Shaping a nanobody against a PilZ domain

How can a binder grip a surface where greasy side chains lie among flexible charged ones? Nonpolar groups favor burial, while polar groups need partners to replace the water they lose. That is the problem posed by this site on a PilZ domain protein from Pseudovibrio.

Target sequence: MIPRPKLLEIENRDFKRHACHWPVVLLTDNFNRSCVIEDISNGGCRLLINTGKLVSGDTVKIQVPTRKLSFSGKVVWLHCEEAGIKFTSKPAKL

Starting nanobody: QVQLQESGGGLVQPGGSLRLSCAASGTVSEFNAMGWYRQAPGKERELVASINSFIPPDYAESVEGRFTISRDNVKNTLYLQMNSLKPEDTAMYYCRDRDSGSWGQGTQVTVSS

Backbone model:
Amino acid sequence: MIPRPKLLEIENRDFKRHACHWPVVLLTDNFNRSCVIEDISNGGCRLLINTGKLVSGDTVKIQVPTRKLSFSGKVVWLHCEEAGIKFTSKPAKL
Amino acid sequence: QVQLQESGGGLVQPGGSLRLSCAASGTVSEFNAMGWYRQAPGKERELVASINSFIPPDYAESVEGRFTISRDNVKNTLYLQMNSLKPEDTAMYYCRDRDSGSWGQGTQVTVSS
């Protein structure tokens, strides 16, 4: 999924994915949607989510109440009931 | 802007241990993703270990079980505990803040009889 120029390949070795099952809320300008993070890395996550009304490129926030964290990100792909999110900044406290 | 200064490198015999430190200052907090990298002469710089605030630390396969990354968020200091050192661990070791892209200047680790 991730573009791989040579310098980004070094960066992308940091992106080992960790399986998880975190209940979260995805927020857009237009709607909120409960979903689940199914895996997560330093640079992004994969959501199990109803993808209706989502479009690649959408700016989103992901709130993780159980960990008191919020992520900002961008939808980078959609497939069936999954969405890939690239984080656009470090996380913040909820 | 993040500034990084590594220390703790040196010459050690095979099987020995070293602890590297990286003092971070500037716009840095517990939420910064940080890492240790190394570069041996003639080789490309490679990731050794990484840490952030929300997932377990990650390690290169060649160092797993021997190296431990950690950090002190009060001191903004990143550590690499290196045990059971081997000659192939000889390299310049660099600290990096991944959010800013900043690198430290490096600290040399030499493992030799």
């Amino acid at each position: 999924m991730i573009p791989r120029p040579k310098l980004l390949e070094i960066e992308n070795r940091d992106f080992k994915r960790h399986a998880c099952h975190w209940p979260v809320v995805l927020l857009t300008d237009n709607f909120n949607r409960s979903c689940v993070i199914e895996d997560i890395s330093n640079g992004g996550c994969r959501l199990l989510i109803n993808t209706g009304k989502l479009v690649s490129g959408d700016t989103v926030k992901i709130q993780v109440p159980t960990r008191k964290l919020s992520f900002s990100g961008k939808v980078v792909w959609l497939h069936c009931e999954e969405a890939g999110i690239k984080f656009t900044s470090k996380p913040a406290k909820l | 802007q993040v500034q990084l200064q590594e220390s703790g490198g040196g010459l050690v015999q095979p099987g020995g241990s070293l602890r590297l430190s990286c003092a971070a200052s500037g716009t840095v907090s517990e939420f910064n993703a940080m890492g240790w990298y190394r570069q041996a002469p003639g080789k490309e710089r490679e990731l050794v270990a990484s840490i952030n605030s929300f997932i377990p630390p990650d390690y290169a396969e060649s160092v797993e079980g021997r190296f431990t990354i950690s950090r002190d968020n009060v001191k903004n200091t990143l550590y690499l505990q290196m045990n059971s050192l081997k000659p192939e661990d000889t390299a310049m070791y660099y600290c990096r803040d991944r959010d800013s892209g900043s690198w430290g200047q490096g600290t040399q680790v030499t493992v030799s009889s």

Residues are numbered sequentially along each chain, without an antibody numbering scheme. Every structure and binding outcome here is computed, and nothing has been measured. Each mutant is built from and compared with the reference, the best design so far, which begins as the starting nanobody. Changes always refer to binder residues.

Problem. Binder S50, in CDR2, only grazes target D14. What does S50Y do?

Solution. The mutant is less likely to bind, by the model, and is set aside. It has no reliable placement on the target. A tyrosine ring may need more room than the serine leaves.

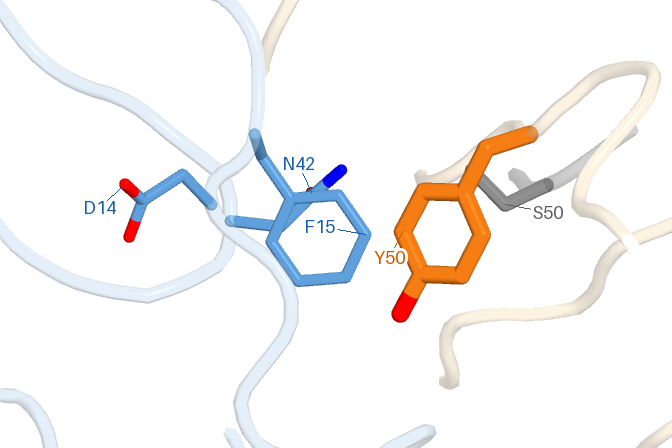
S50Y near target D14, F15 and N42, with the old side chain gray, the new one orange and target residues blue. In every panel, a dashed line is a polar contact in that particular model; only those that persist from model to model count as bonds in the text.

Problem. Binder P56, in CDR2, rests against target H18. How does P56T fare?

Solution. The change is computed to be unfavorable, with no dependable pose, so P56 stays. Proline restricts the backbone and offers a nonpolar face to the histidine ring, and threonine may replace neither role well.

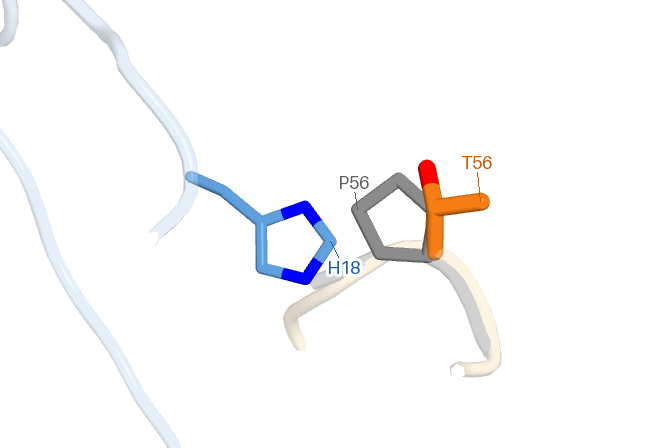
P56T overlaid on the reference pose beside target H18.

Problem. Binder I55 in CDR2 packs against target H18, I40 and S41, while R98 in CDR3 forms a salt bridge with target D14. What follows from I55A/R98E?

Solution. By the model, this mutant is less likely to bind, and it is dropped. Its position on the target is uncertain. Alanine removes packing surface and glutamate reverses a charge, but their effects cannot be separated here.

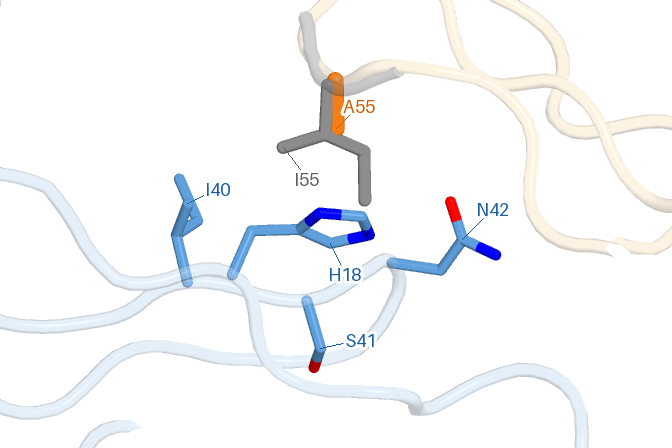
I55A overlaid on the reference pose near target H18, I40, S41 and N42.

Problem. Binder F54, in CDR2, nestles among target I40, S41, N42, F71, F87 and P91, and P56 meets target H18. What about F54Y/P56T?

Solution. The pair is computed to be unfavorable, yields no trustworthy complex and is not kept. Since P56T fares poorly alone, this says little about tyrosine at 54.

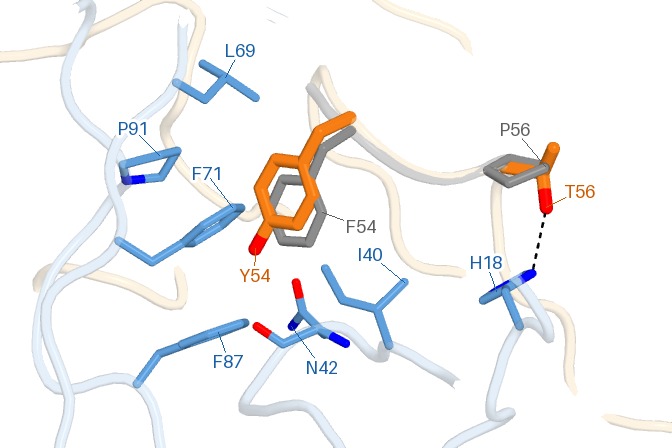
F54Y/P56T with target H18, I40, N42, L69, F71, F87 and P91.

Problem. Binder F31, in CDR1, lies against target L69, K90, P91 and K93, and I55 against target H18, I40 and S41. What does F31Y/I55T do?

Solution. The mutant is far more likely to bind, by the model, and becomes the reference. Y31 packs on target L69 and P91, and T55 on target H18. Framework E44 loses its salt bridge to target K6. These reduced contacts do not explain the gain, though both added hydroxyls may suit partly exposed positions.

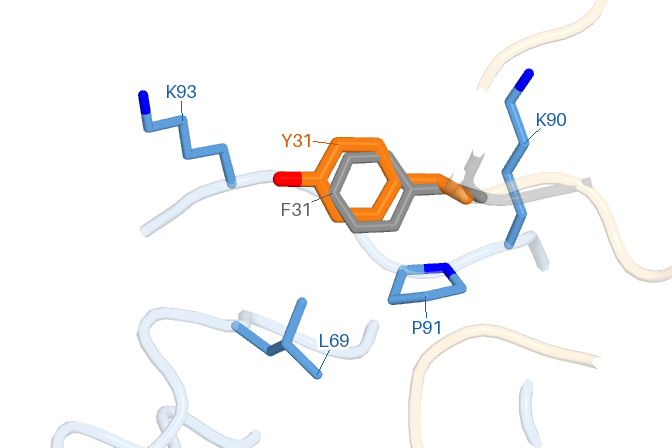
F31Y with target L69, K90, P91 and K93.

Problem. Binder A33, in CDR1, makes only faint contact with target N42. How does A33S compare?

Solution. It is computed to be strongly unfavorable, and alanine stays. No clear pose emerges. The hydroxyl might lack room or a partner, but so faint a contact leaves the cause open.

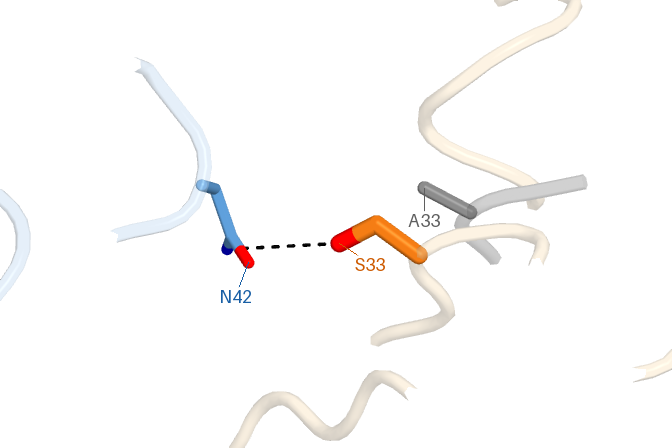
A33S near target N42.

Problem. In CDR2, binder P56 leans on target H18, while P57 has no consistent target contact. What happens with P56T/P57N?

Solution. The model finds the mutant much less likely to bind and cannot place it reliably, so both prolines remain. Removing them may loosen the loop, although the share due to P57N is unknown.

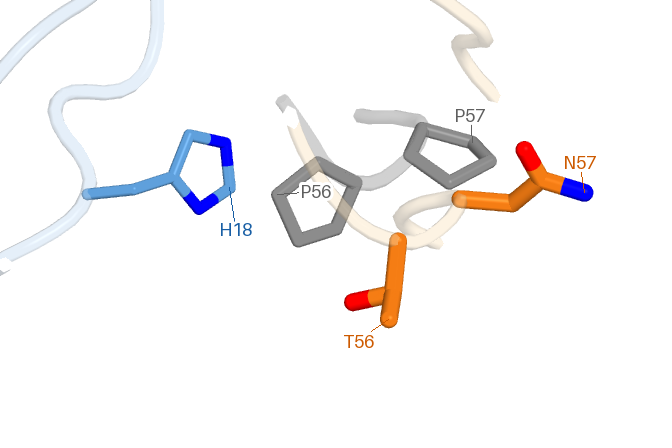
P56T/P57N near target H18.

Problem. Binder D58, in CDR2, now packs against target K16 and hydrogen-bonds to target H18. What is the effect of D58E?

Solution. The change is computed to be very unfavorable and is discarded. The docking becomes uncertain even though the charge is the same. An extra methylene probably carries the carboxylate out of position for the histidine.

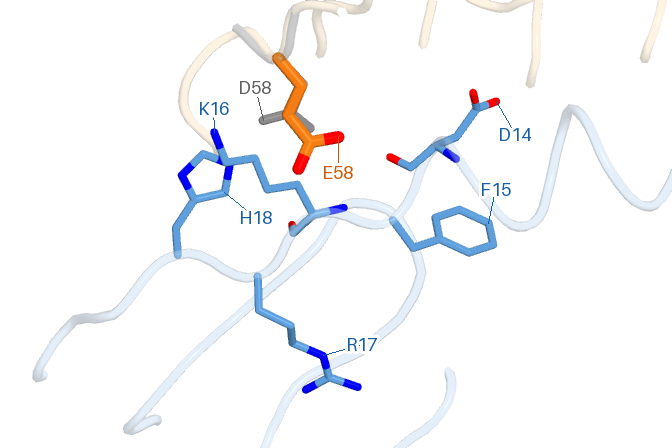
D58E overlaid on the reference pose near target D14, F15, K16, R17 and H18.

Problem. Binder N32, in CDR1, hydrogen-bonds to target K90, and F54 sits among target I40, N42, F71, F87 and P91. How does N32Q/F54E fare?

Solution. It is far less likely to bind, by the model, with no credible pose, and the reference stands. Burying a carboxylate in a largely nonpolar pocket should be costly, but the longer amide at 32 may also contribute.

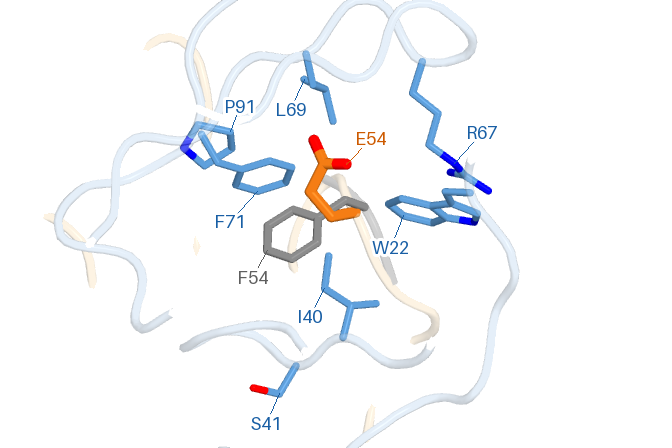
F54E overlaid on the reference pose among target W22, I40, S41, R67, L69, F71 and P91.

Problem. Binder F54 occupies that same pocket, and neighboring T55 touches target H18. What does F54R/T55S do?

Solution. This combination is computed to be strongly unfavorable and is dropped. Its binding geometry is unresolved. Arginine brings a charge to nonpolar surroundings and serine lacks threonine's methyl group, so either could be responsible.

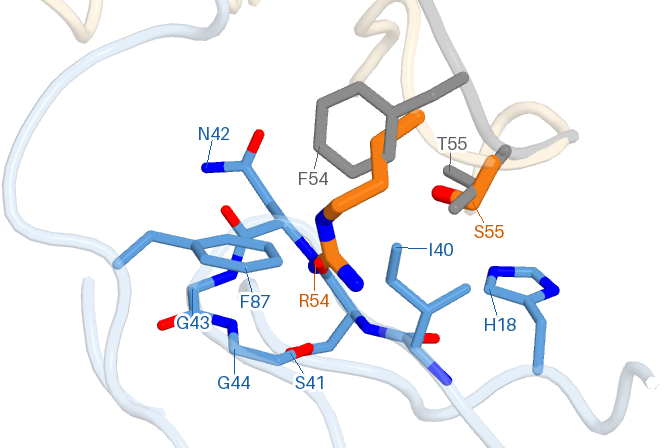
F54R/T55S overlaid on the reference pose near target H18, I40, S41, N42 and F87.

Problem. Binder F54 fills its pocket, while in CDR3, R96 has no lasting target contact and D99 lies against target K90. What comes of F54S/R96G/D99E?

Solution. By the model, the mutant is much less likely to bind, and none of its changes is kept. It finds no convincing pose. Serine would leave the pocket mostly empty, a plausible cause that cannot be separated from the CDR3 changes.

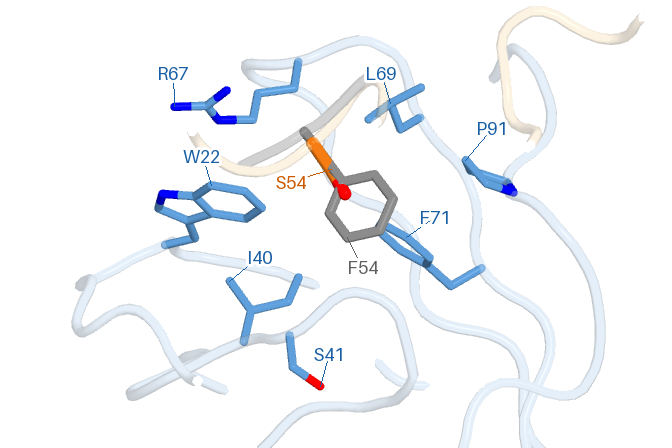
F54S overlaid on the reference pose among target W22, I40, S41, R67, L69, F71 and P91.

Problem. Binder S53, in CDR2, just brushes target P91. How does S53N compare?

Solution. It is computed to be very unfavorable, so serine stays. N53 makes no stable target contact. Binder T55 gains packing on target I40 and D99 a salt bridge with target K90, but F54 loses touch with target F87. The larger residue may shift the loop and unsettle the neighboring ring.

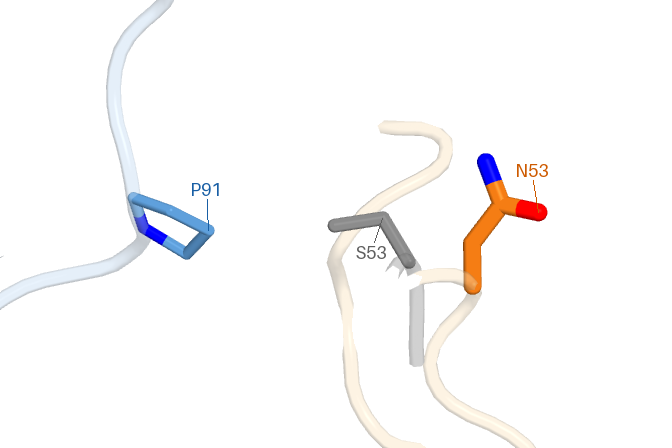
S53N near target P91.

Problem. Binder T55 rests on target H18. What happens with T55I, which restores the starting residue?

Solution. The mutant is far less likely to bind, by the model, and has no dependable pose. T55 is retained. Because Y31 is still present, this comparison shows that threonine matters in this background. Its smaller, more polar side chain may suit the histidine's surroundings better.

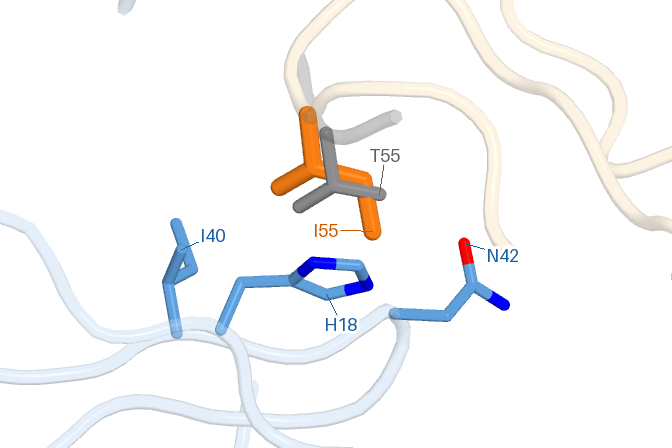
T55I with target H18, I40 and N42.

Problem. Binder S29, in CDR1, is barely in contact with target K90. What does S29D do?

Solution. The change is computed to be favorable, and the mutant becomes the reference. D29 forms a salt bridge with target K90, and binder F54 gains packing on target S41. Pairing a carboxylate with the nearby lysine is the likely source of the gain.

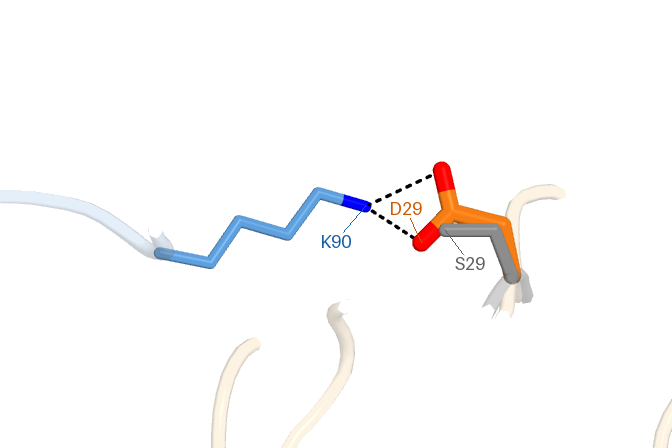
S29D beside target K90.

Problem. Binder T27, in CDR1, has no persistent target contact. F54 packs on target I40, S41, N42, F71, F87 and P91, and R98 lies against target D14, hydrogen-bonding to its backbone. How does T27G/F54Y/R98E fare?

Solution. The model rates it more likely to bind, and all three changes enter the reference. The G27 backbone hydrogen-bonds to target K90. Y54 packs on target W22, I40, S41, L69, F71 and P91 and hydrogen-bonds to the backbone of target S41 and N42. E98 rests against target F15.

Tyrosine plausibly preserves aromatic packing while satisfying polar backbone groups, and glycine may let CDR1 bend toward the lysine. No change can be credited alone. F54Y and R98E both appear in earlier unfavorable mutants, so a poor combination need not rule out its members.

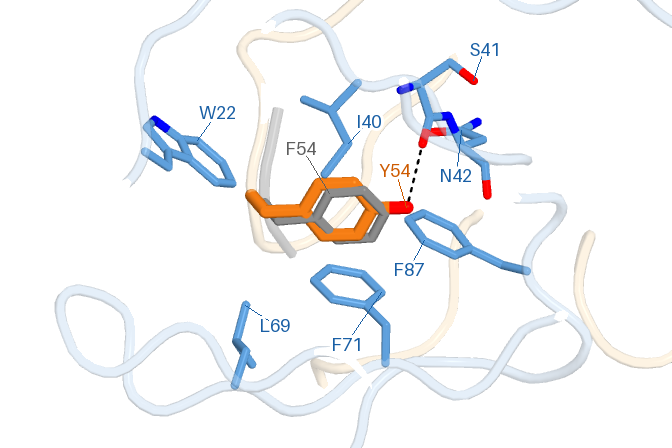
F54Y with target W22, I40, S41, N42, L69, F71 and F87.

Problem. Binder N32 both packs against and hydrogen-bonds to target K90. What is the effect of N32Q alone?

Solution. It is computed to be strongly unfavorable, and asparagine stays. Q32 keeps the hydrogen bond but not the packing, and the binder's G27 backbone loses its bond to the same lysine. The longer amide probably disturbs the arrangement of CDR1 around target K90.

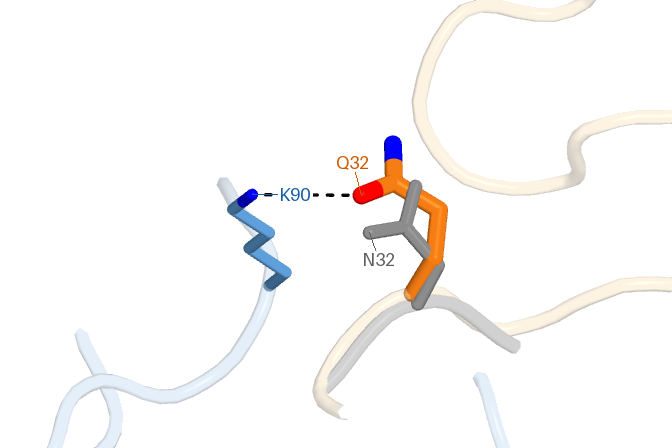
N32Q beside target K90.

Problem. Binder S53 skims target P91, while Y54 fills the pocket and bonds to the backbone of target S41 and N42. What follows from S53T/Y54K?

Solution. By the model, the mutant is much less likely to bind, and it is set aside. No reliable complex results. Lysine trades the ring for a flexible charged chain, and threonine may crowd the loop, but neither is tested alone.

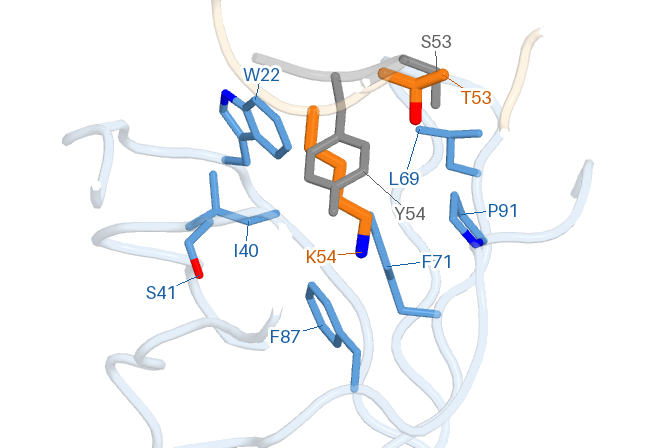
S53T/Y54K overlaid on the reference pose among target W22, I40, S41, L69, F71, F87 and P91.

The best design overall carries T27G/S29D/F31Y/F54Y/I55T/R98E. It is far more likely to bind than the starting nanobody, by the model, and its interface is predicted with confidence.

Final sequence: QVQLQESGGGLVQPGGSLRLSCAASGGVDEYNAMGWYRQAPGKERELVASINSYTPPDYAESVEGRFTISRDNVKNTLYLQMNSLKPEDTAMYYCRDEDSGSWGQGTQVTVSS

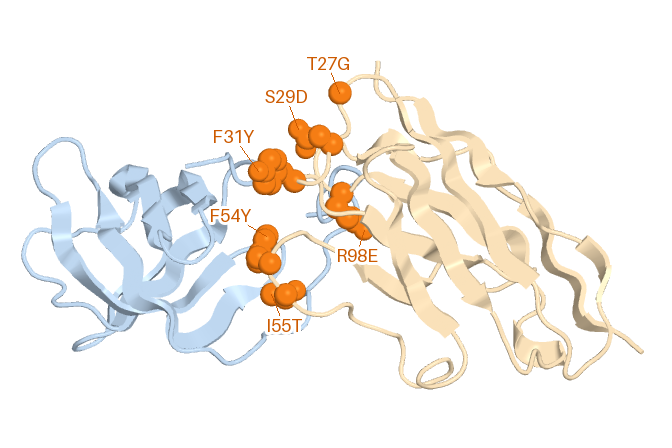
The whole final complex, with the target pale blue, the binder pale orange and side chains that differ from the start as orange spheres.

What does this target want from a binder? The predictions favor an aromatic ring at binder position 54, in the pocket lined by target W22, I40, L69, F71 and P91, where tyrosine can also bond to backbone. Around target K90 they favor short polar partners, binder D29 and N32, joined by the G27 backbone and D99. Binder Y31 covers target L69, P91 and K93. Near target H18 they favor binder T55, P56 and D58, the last also meeting target K16, while binder N52 hydrogen-bonds to target N42.

The predictions disfavor lengthening binder N32 or D58, enlarging A33, S50 or S53, and putting threonine at 56 or isoleucine at 55. Charged or small residues at 54 also look best avoided, though each is tested only alongside other changes. At this site, the predicted fit depends on a side chain's reach as well as its chemistry.